User: What surface does this minibinder cover on the tyrosine-protein phosphatase domain of DDB_G0283417, a probable dual specificity protein phosphatase from Dictyostelium discoideum?

Target: NNNYESINLYIGSQDAAFNKLDLQLKNIKSILNVGIGINNLFTKENSDINDGFIINYCNVEIFDDVNFNIIEKFDKCFEFIDSNIGGVENNGILVHCNAGVSRSATILISYLMKKLKIPLSLSLEILKSSRPQCKPNQGFLKQLEIFEKELLF

Starting binder: MKEKIEKIKEIKKKNGTKDMDLKLTRFIPPESDDKNTYYELIVEFDNGAKLIFRIYKSGKVELFYEPSPNQ

Modelled complex:
Amino acid sequence: NNNYESINLYIGSQDAAFNKLDLQLKNIKSILNVGIGINNLFTKENSDINDGFIINYCNVEIFDDVNFNIIEKFDKCFEFIDSNIGGVENNGILVHCNAGVSRSATILISYLMKKLKIPLSLSLEILKSSRPQCKPNQGFLKQLEIFEKELLF
Amino acid sequence: MKEKIEKIKEIKKKNGTKDMDLKLTRFIPPESDDKNTYYELIVEFDNGAKLIFRIYKSGKVELFYEPSPNQ
């Protein structure tokens, strides 16, 4: 008996988070919102105006600032992503910020590094293969380098 | 690792990129042997080609490339 756990991971801007049709086509059931000032549109409270479409949200406010301590936020983000792994299916999770370039990229890069035990250089290249715009700010890159050293196994 | 990054770049040039679908799959062998447990991370291109990373708990990484089925 082989057990499989899977999740489709998506990265995007706030526009991706607002695009109901695209979320449905990708079977996205959960959104990790790591941006600032971005409303969650598909809540249970708004289900009547969205034809019953409901997303499971986690909000972690992260400023796109070279001095913002993003490592401190990793565990909460990882816990939410991991809680959405399960079953036999193509369930998806969107990790987004305002522009989908720095904050959400940093969270996904760090998640891949920890989950898969791969170096920063490989994780960054994998993510850029899908979304070339991904470019963590210089402070986040430095924190990812620190995180990489903490993960050495 | 440089070799794997170079291979990734070559595959990206051949197949383009899109807004992404990363599928993370964990295979757990029947006897729960951590050495044989691996994750697959799959990058699928618009043309259906796939770049597949098989990542073992030992740290071993295997890279597989499946060309577009419609080539």

Expert: The site takes in a strand near the target's N-terminus and the neighbouring helices and loops, a mix of hydrophobic and polar surface. Every structure and binding outcome here comes from prediction, and none is measured.

User: True or false: mutating the binder's Met20 to Tyr and Leu24 to Val strengthens binding.

Expert: False; predicted binding is essentially unchanged. Position 20 lies in a loop and 24 in the first strand. Neither version has a reliable placement on the target, so contacts cannot be compared. The start remains the working design.

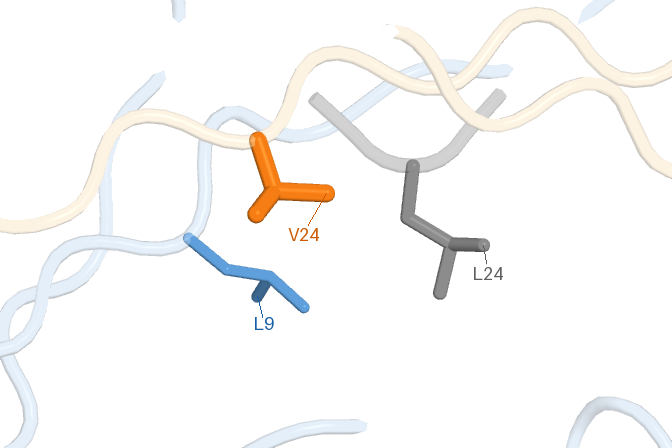
Leu24 to Val near target Leu9, with the old binder laid onto the new pose, the old side chain gray, the new one orange and target residues blue. Dashes in these pictures mark polar contacts in a single prediction; the text follows the consensus of the predictions, so the two can differ.

User: Suppose Leu22 to Arg and Leu24 to Val were present. Would this be a poorer binder?

Expert: Yes, a poorer one is predicted, so both are dropped. The loop gains a charge and the strand side chain shrinks, but with the placement uncertain, the cause is unclear.

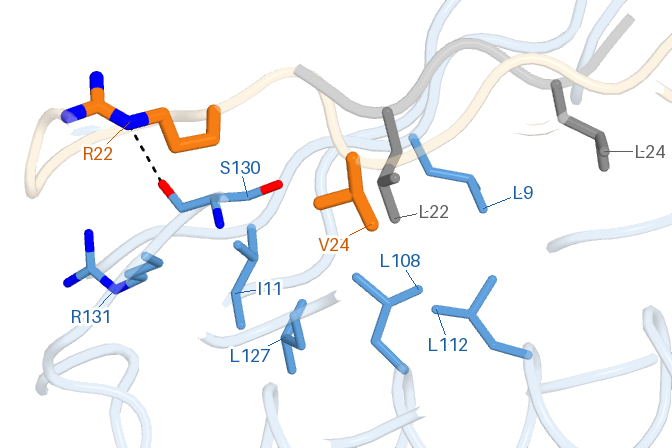
Leu22 to Arg and Leu24 to Val, overlaid near target Leu9, Ile11, Leu127 and Arg131.

User: What's Leu22 to Val likely to do to binding?

Expert: Likely nothing. This loop residue stays hydrophobic while getting smaller, and the binder still finds no definite position. Leu22 stays.

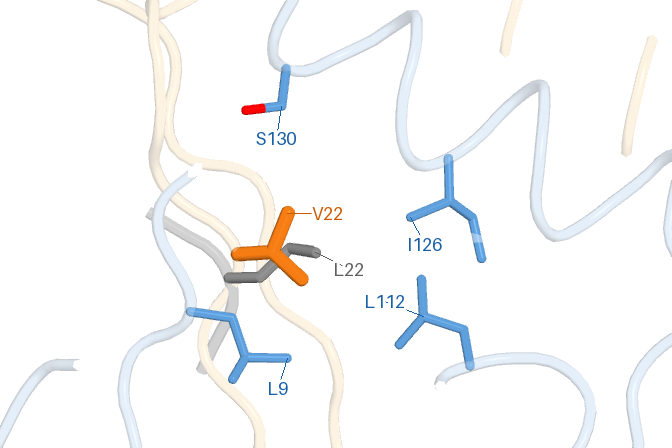
Leu22 to Val, with target Leu9, Leu112, Ile126 and Ser130.

User: Leu22 to Ile, Leu24 to Gln and Ile28 to Gln: good idea or bad idea?

Expert: Bad idea; predicted binding drops. Making two hydrophobic residues of the first strand polar may be costly, though there are no dependable contacts to support that. None is kept.

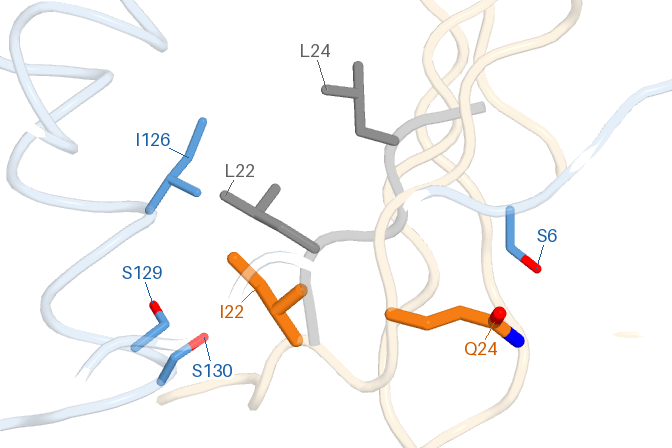
Leu22 to Ile and Leu24 to Gln, overlaid near target Ser6, Ile126, Ser129 and Ser130.

User: True or false: Thr17 to Ala strengthens binding.

Expert: False; computed binding stays about level. Trimming this loop residue and removing its hydroxyl leaves the binding arrangement unresolved, and Thr17 is retained.

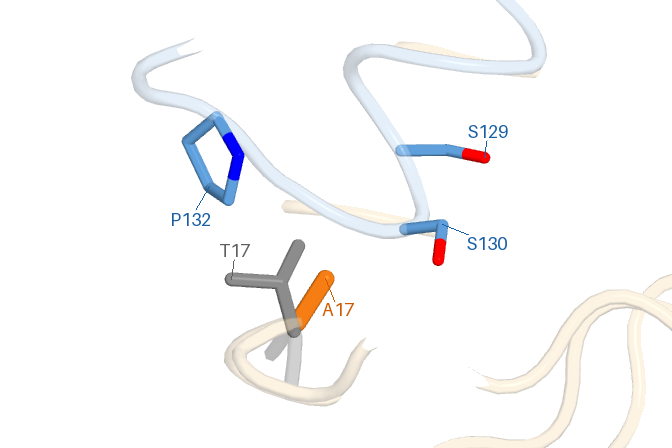
Thr17 to Ala, with target Ser129, Ser130 and Pro132.

User: Suppose the design had Lys12 to Ala and Met20 to Glu. Would it bind more poorly?

Expert: Yes, it is predicted to. The first helix loses a positive charge and the loop gains a negative one. Without a trustworthy placement, neither can be singled out, and both are discarded.

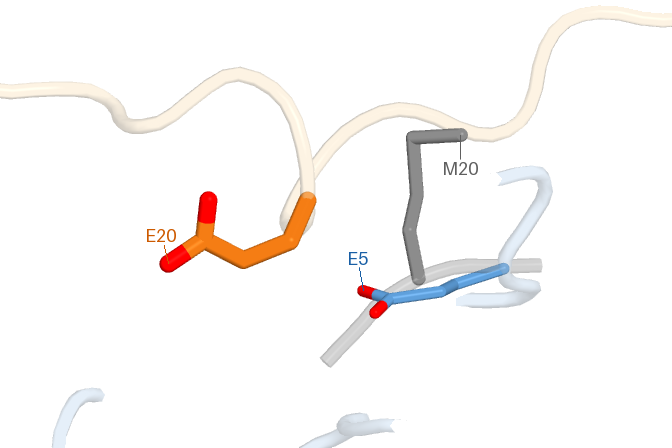
Met20 to Glu, overlaid near target Glu5.

User: What are Met20 to Ala and Arg26 to Leu likely to do?

Expert: Likely enhance binding, and greatly. The previously unsettled binder now has a well-defined position. Its Leu26, in the first strand, forms a backbone hydrogen bond with target Ile7 and rests against that side chain. Its Ala20 only grazes target Ser130 and Arg131.

Leucine plausibly suits this hydrophobic spot better than charged arginine, letting the strands pair, but the two mutations come together and share the credit. This becomes the working design.

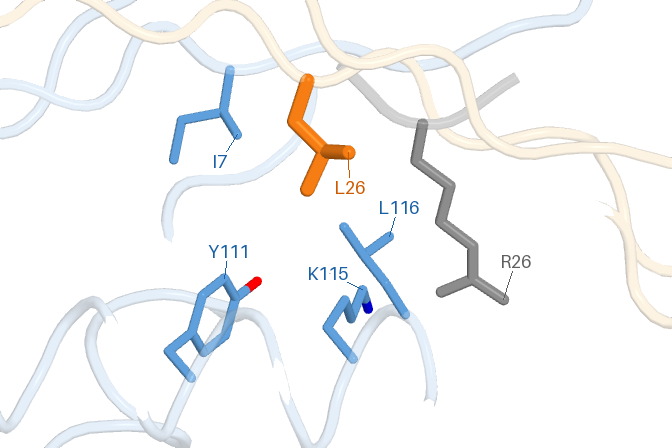
Arg26 to Leu, overlaid near target Ile7, Tyr111, Lys115 and Leu116.

User: Leu24 to Trp: good idea or bad idea?

Expert: Bad idea; modelled binding drops. Both residues make a backbone hydrogen bond with target Leu9. Tryptophan also presses against target Leu9, Leu108, Leu112, Ile126 and Leu127, and touches and hydrogen bonds to Ser130. Meanwhile, binder Lys12 loses its hydrogen bond to the backbone of target Lys128, and binder Leu22 leaves target Arg131. The bulky ring may gain its contacts at its neighbours' expense. Leu24 stays.

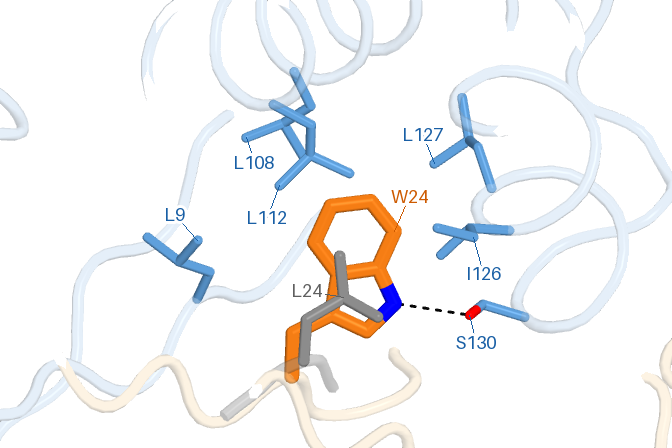
Leu24 to Trp, with target Leu9, Leu108, Leu112, Ile126, Leu127 and Ser130.

User: True or false: Met1 to Arg strengthens binding.

Expert: False; expected binding is much the same. The terminal methionine lies against target Pro119 and Leu122, whereas arginine makes no lasting contact, suggesting that this contact contributes little. The working design keeps Met1.

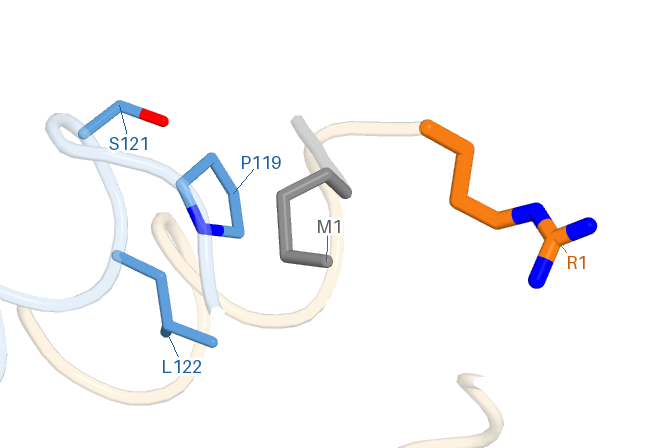
Met1 to Arg, with target Pro119, Ser121 and Leu122.

User: Suppose Ile28 to Asn, Tyr39 to Phe and Phe45 to His were present. Would binding suffer?

Expert: Yes, a far poorer binder is predicted. Binder Ile28 pairs its backbone with target Glu5 and nestles against Ile85 and Lys115; asparagine instead pairs with target Asn3, and the binder shifts. In the second strand, Phe39 preserves contact with target Lys115 and Leu116, while His45 retains little of the contact with target Ser129.

Binder Asp19 and Ala20 gain bonds to target Arg131 and Ser130, but binder Lys12 and Asp21 lose theirs to target Lys128 and Lys26. Losing a hydrophobic anchor at 28 may let the strand slip, though that mutation is not isolated. All three are dropped.

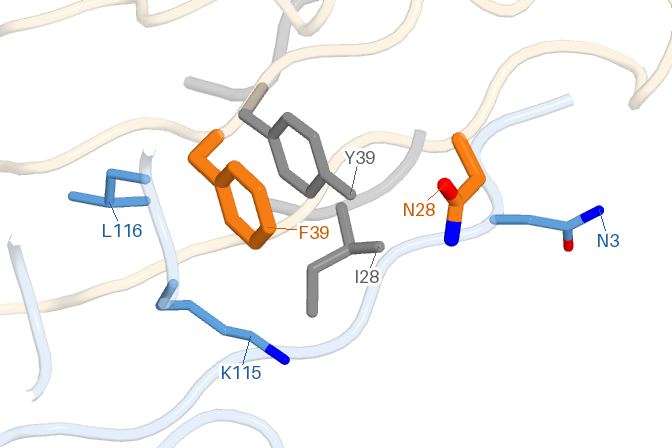
Ile28 to Asn and Tyr39 to Phe, overlaid near target Asn3, Lys115 and Leu116.

User: What's Val61 to Ile likely to do?

Expert: Likely nothing. Valine, in the fourth strand, skims target Leu122, and isoleucine adds only a faint touch on target Ile118. Elsewhere, binder Lys23 loses contact with target Asn8. Val61 stays.

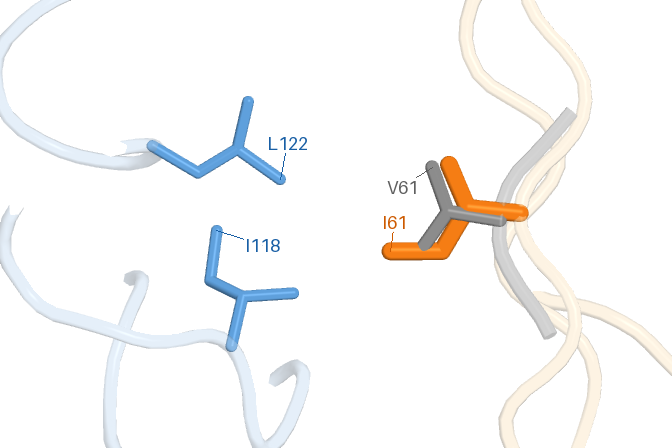
Val61 to Ile, with target Ile118 and Leu122.

User: Met1 to Ile, Lys9 to Arg and Thr25 to Phe: good idea or bad?

Expert: Neither, really. Predicted binding holds steady. Ile1 covers target Pro119 and Leu122 as methionine does. In the first helix, Arg9 adds a salt bridge to the existing contact with target Glu125. In the first strand, Phe25 trades a hydrogen bond to target Asn8 for packing. These effects may cancel or simply be small, and none is carried forward.

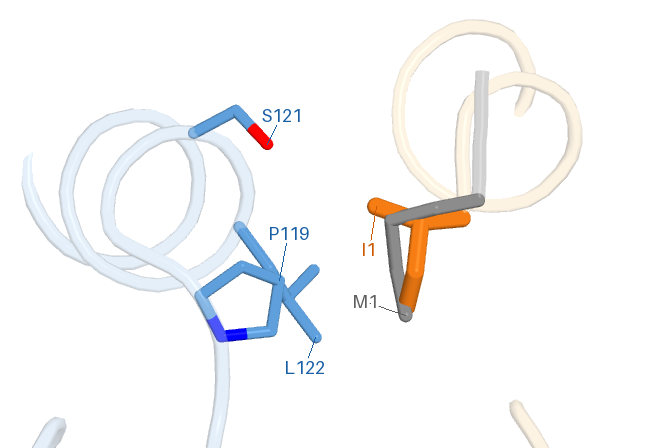
Met1 to Ile, with target Pro119, Ser121 and Leu122.

User: True or false: Ile8 to Leu, Thr17 to Val and Ile28 to Phe strengthen binding.

Expert: False; computed binding gets weaker. Leu8 keeps the helix's contact with target Glu125, and Val17 brushes target Ser129 but no longer Pro132. Phe28 keeps isoleucine's contacts and also reaches target Ile7. However, binder Leu26 loses its packing against that same residue, binder Pro30 leaves target Asn3, and binder Tyr38 loses its hydrogen bond to target Tyr4. The ring may crowd the paired strands, although the other mutations could contribute. The working design is unchanged.

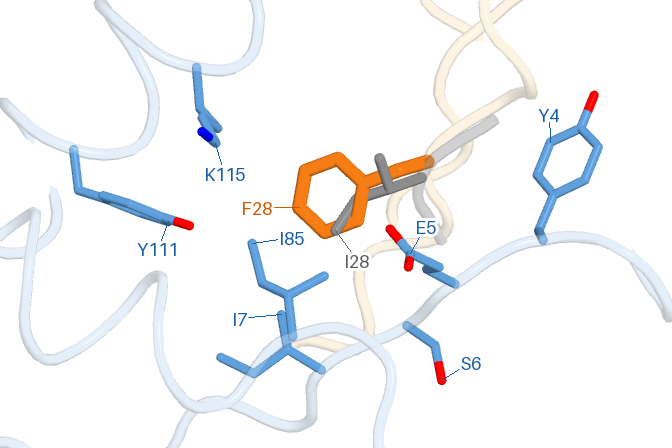
Ile28 to Phe, with target Tyr4, Glu5, Ile7, Ile85 and Lys115.

User: Suppose Lys9 to Arg, Lys12 to Arg and Leu22 to Met were present. Would this be a poorer binder?

Expert: No, a better one, by prediction. Both helix arginines form salt bridges with target Glu125, which the lysines do not. At position 12, the hydrogen bond moves from the backbone of target Lys128 to that of Glu125, and arginine lies along target Lys128 and Ser129. Arginine's broad charged tip is well suited to a carboxylate, which may explain the gain.

Met22 keeps leucine's contacts with target Ile11, Ser130 and Arg131 but loses Leu127. Binder Val43 and Val61 also settle against target Ser129 and Leu122, respectively. All three mutations enter the working design.

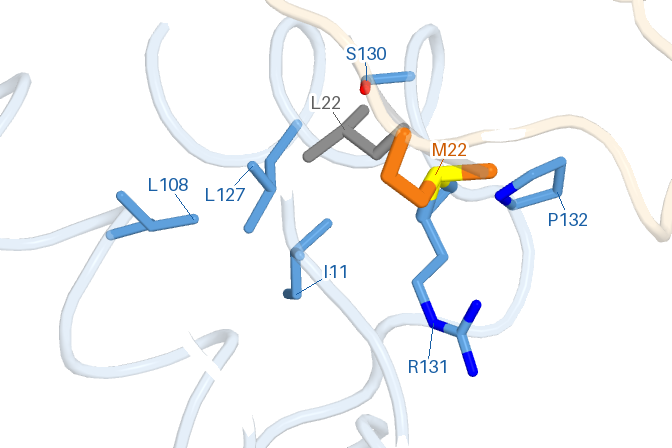
Leu22 to Met, with target Ile11, Leu127, Ser130 and Arg131.

User: What's Thr17 to Ile likely to do?

Expert: Likely diminish binding. Threonine just reaches target Pro132, and isoleucine meets it more fully, so the contacts do not explain the loss. Thr17 stays.

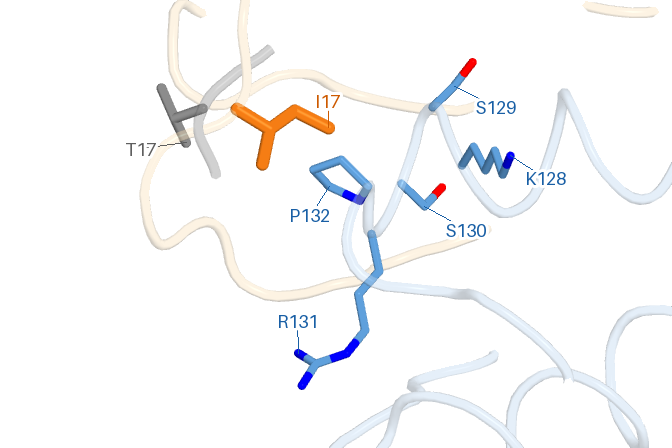
Thr17 to Ile, with target Lys128 through Pro132.

User: Met22 to Leu: good idea or bad idea?

Expert: Good idea; predicted affinity rises. Methionine leans on target Ile11, Ser130 and Arg131, whereas the restored leucine uses its backbone to hydrogen bond with target Ser130. The shorter, branched side chain may position the loop better in this setting, since leucine lacks those bonds in the earlier working design. Leu22 is carried forward with both arginines.

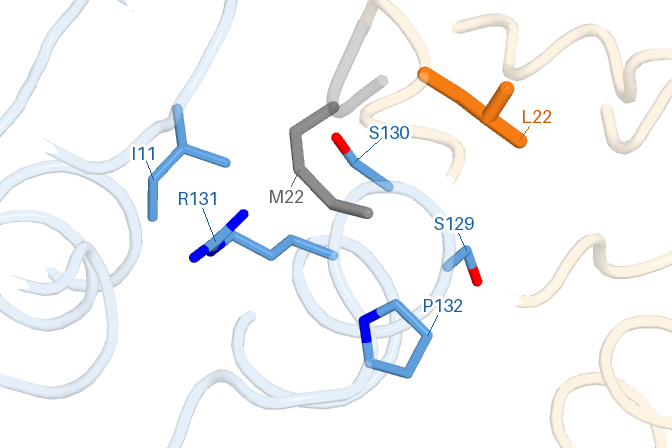
Met22 to Leu, with target Ile11, Ser130 and Arg131.

User: True or false: Ile28 to Ala, Pro29 to Ile and Phe45 to Met strengthen binding.

Expert: False; predicted binding gets much weaker. Ala28 gives up target Glu5, Ile85 and Lys115 and pairs with target Asn3, as asparagine does. Replacing the loop's Pro29 removes contact with target Tyr4, and Met45 loses a light touch on target Ser129.

Binder Val43 gains contact with target Ser130, but binder Arg12 and Leu22 lose hydrogen bonds to the target backbone, and binder Asp21 loses its salt bridge with target Arg131. Strand slippage is again plausible, though no single mutation can be blamed. None is kept.

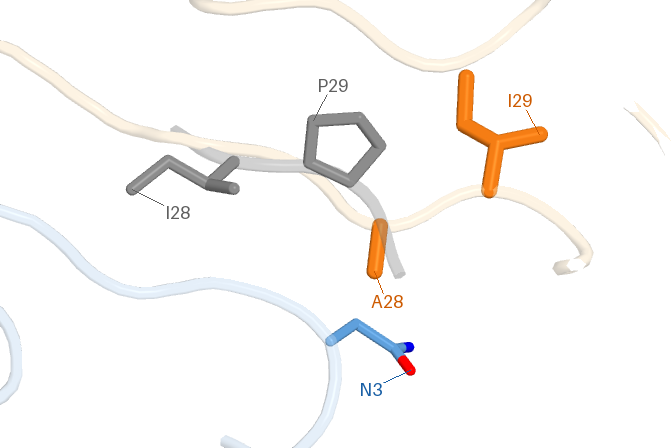
Ile28 to Ala and Pro29 to Ile, overlaid near target Asn3.

User: Which design is best overall, and what does this target want?

Expert: The best carries Lys9 to Arg, Lys12 to Arg, Met20 to Ala and Arg26 to Leu. It is predicted to bind far better than the start, with a confidently modelled interface.

Its sequence: MKEKIEKIREIRKKNGTKDADLKLTLFIPPESDDKNTYYELIVEFDNGAKLIFRIYKSGKVELFYEPSPNQ

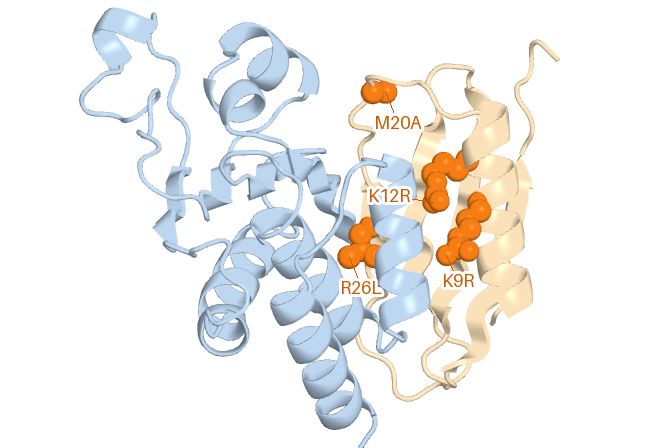
The whole final complex, with the target pale blue, the binder pale orange and side chains that differ from the start as orange spheres.

The predictions favor a binder strand whose positions 24, 26 and 28 pair backbones with target Leu9, Ile7 and Glu5 and carry medium-sized hydrophobic side chains: leucine, leucine and isoleucine. Nearby, binder Phe27, Pro29 and Pro30 meet target Tyr4, while binder Tyr39, Leu41, Phe53 and Ile55 cover the patch around target Leu112, Leu116 and Ile126.

They also favor arginines together at binder positions 9 and 12, facing target Glu125, and leucine over methionine at 22, beside target Ser130. Alanine at 20 is supported only in combination with Leu26.

The predictions argue against tryptophan at 24 and isoleucine at 17. Less certainly, because other mutations accompany them, they disfavor arginine at 26 and small, polar or aromatic residues at 28. Extra bulk is best avoided where it displaces neighbouring contacts.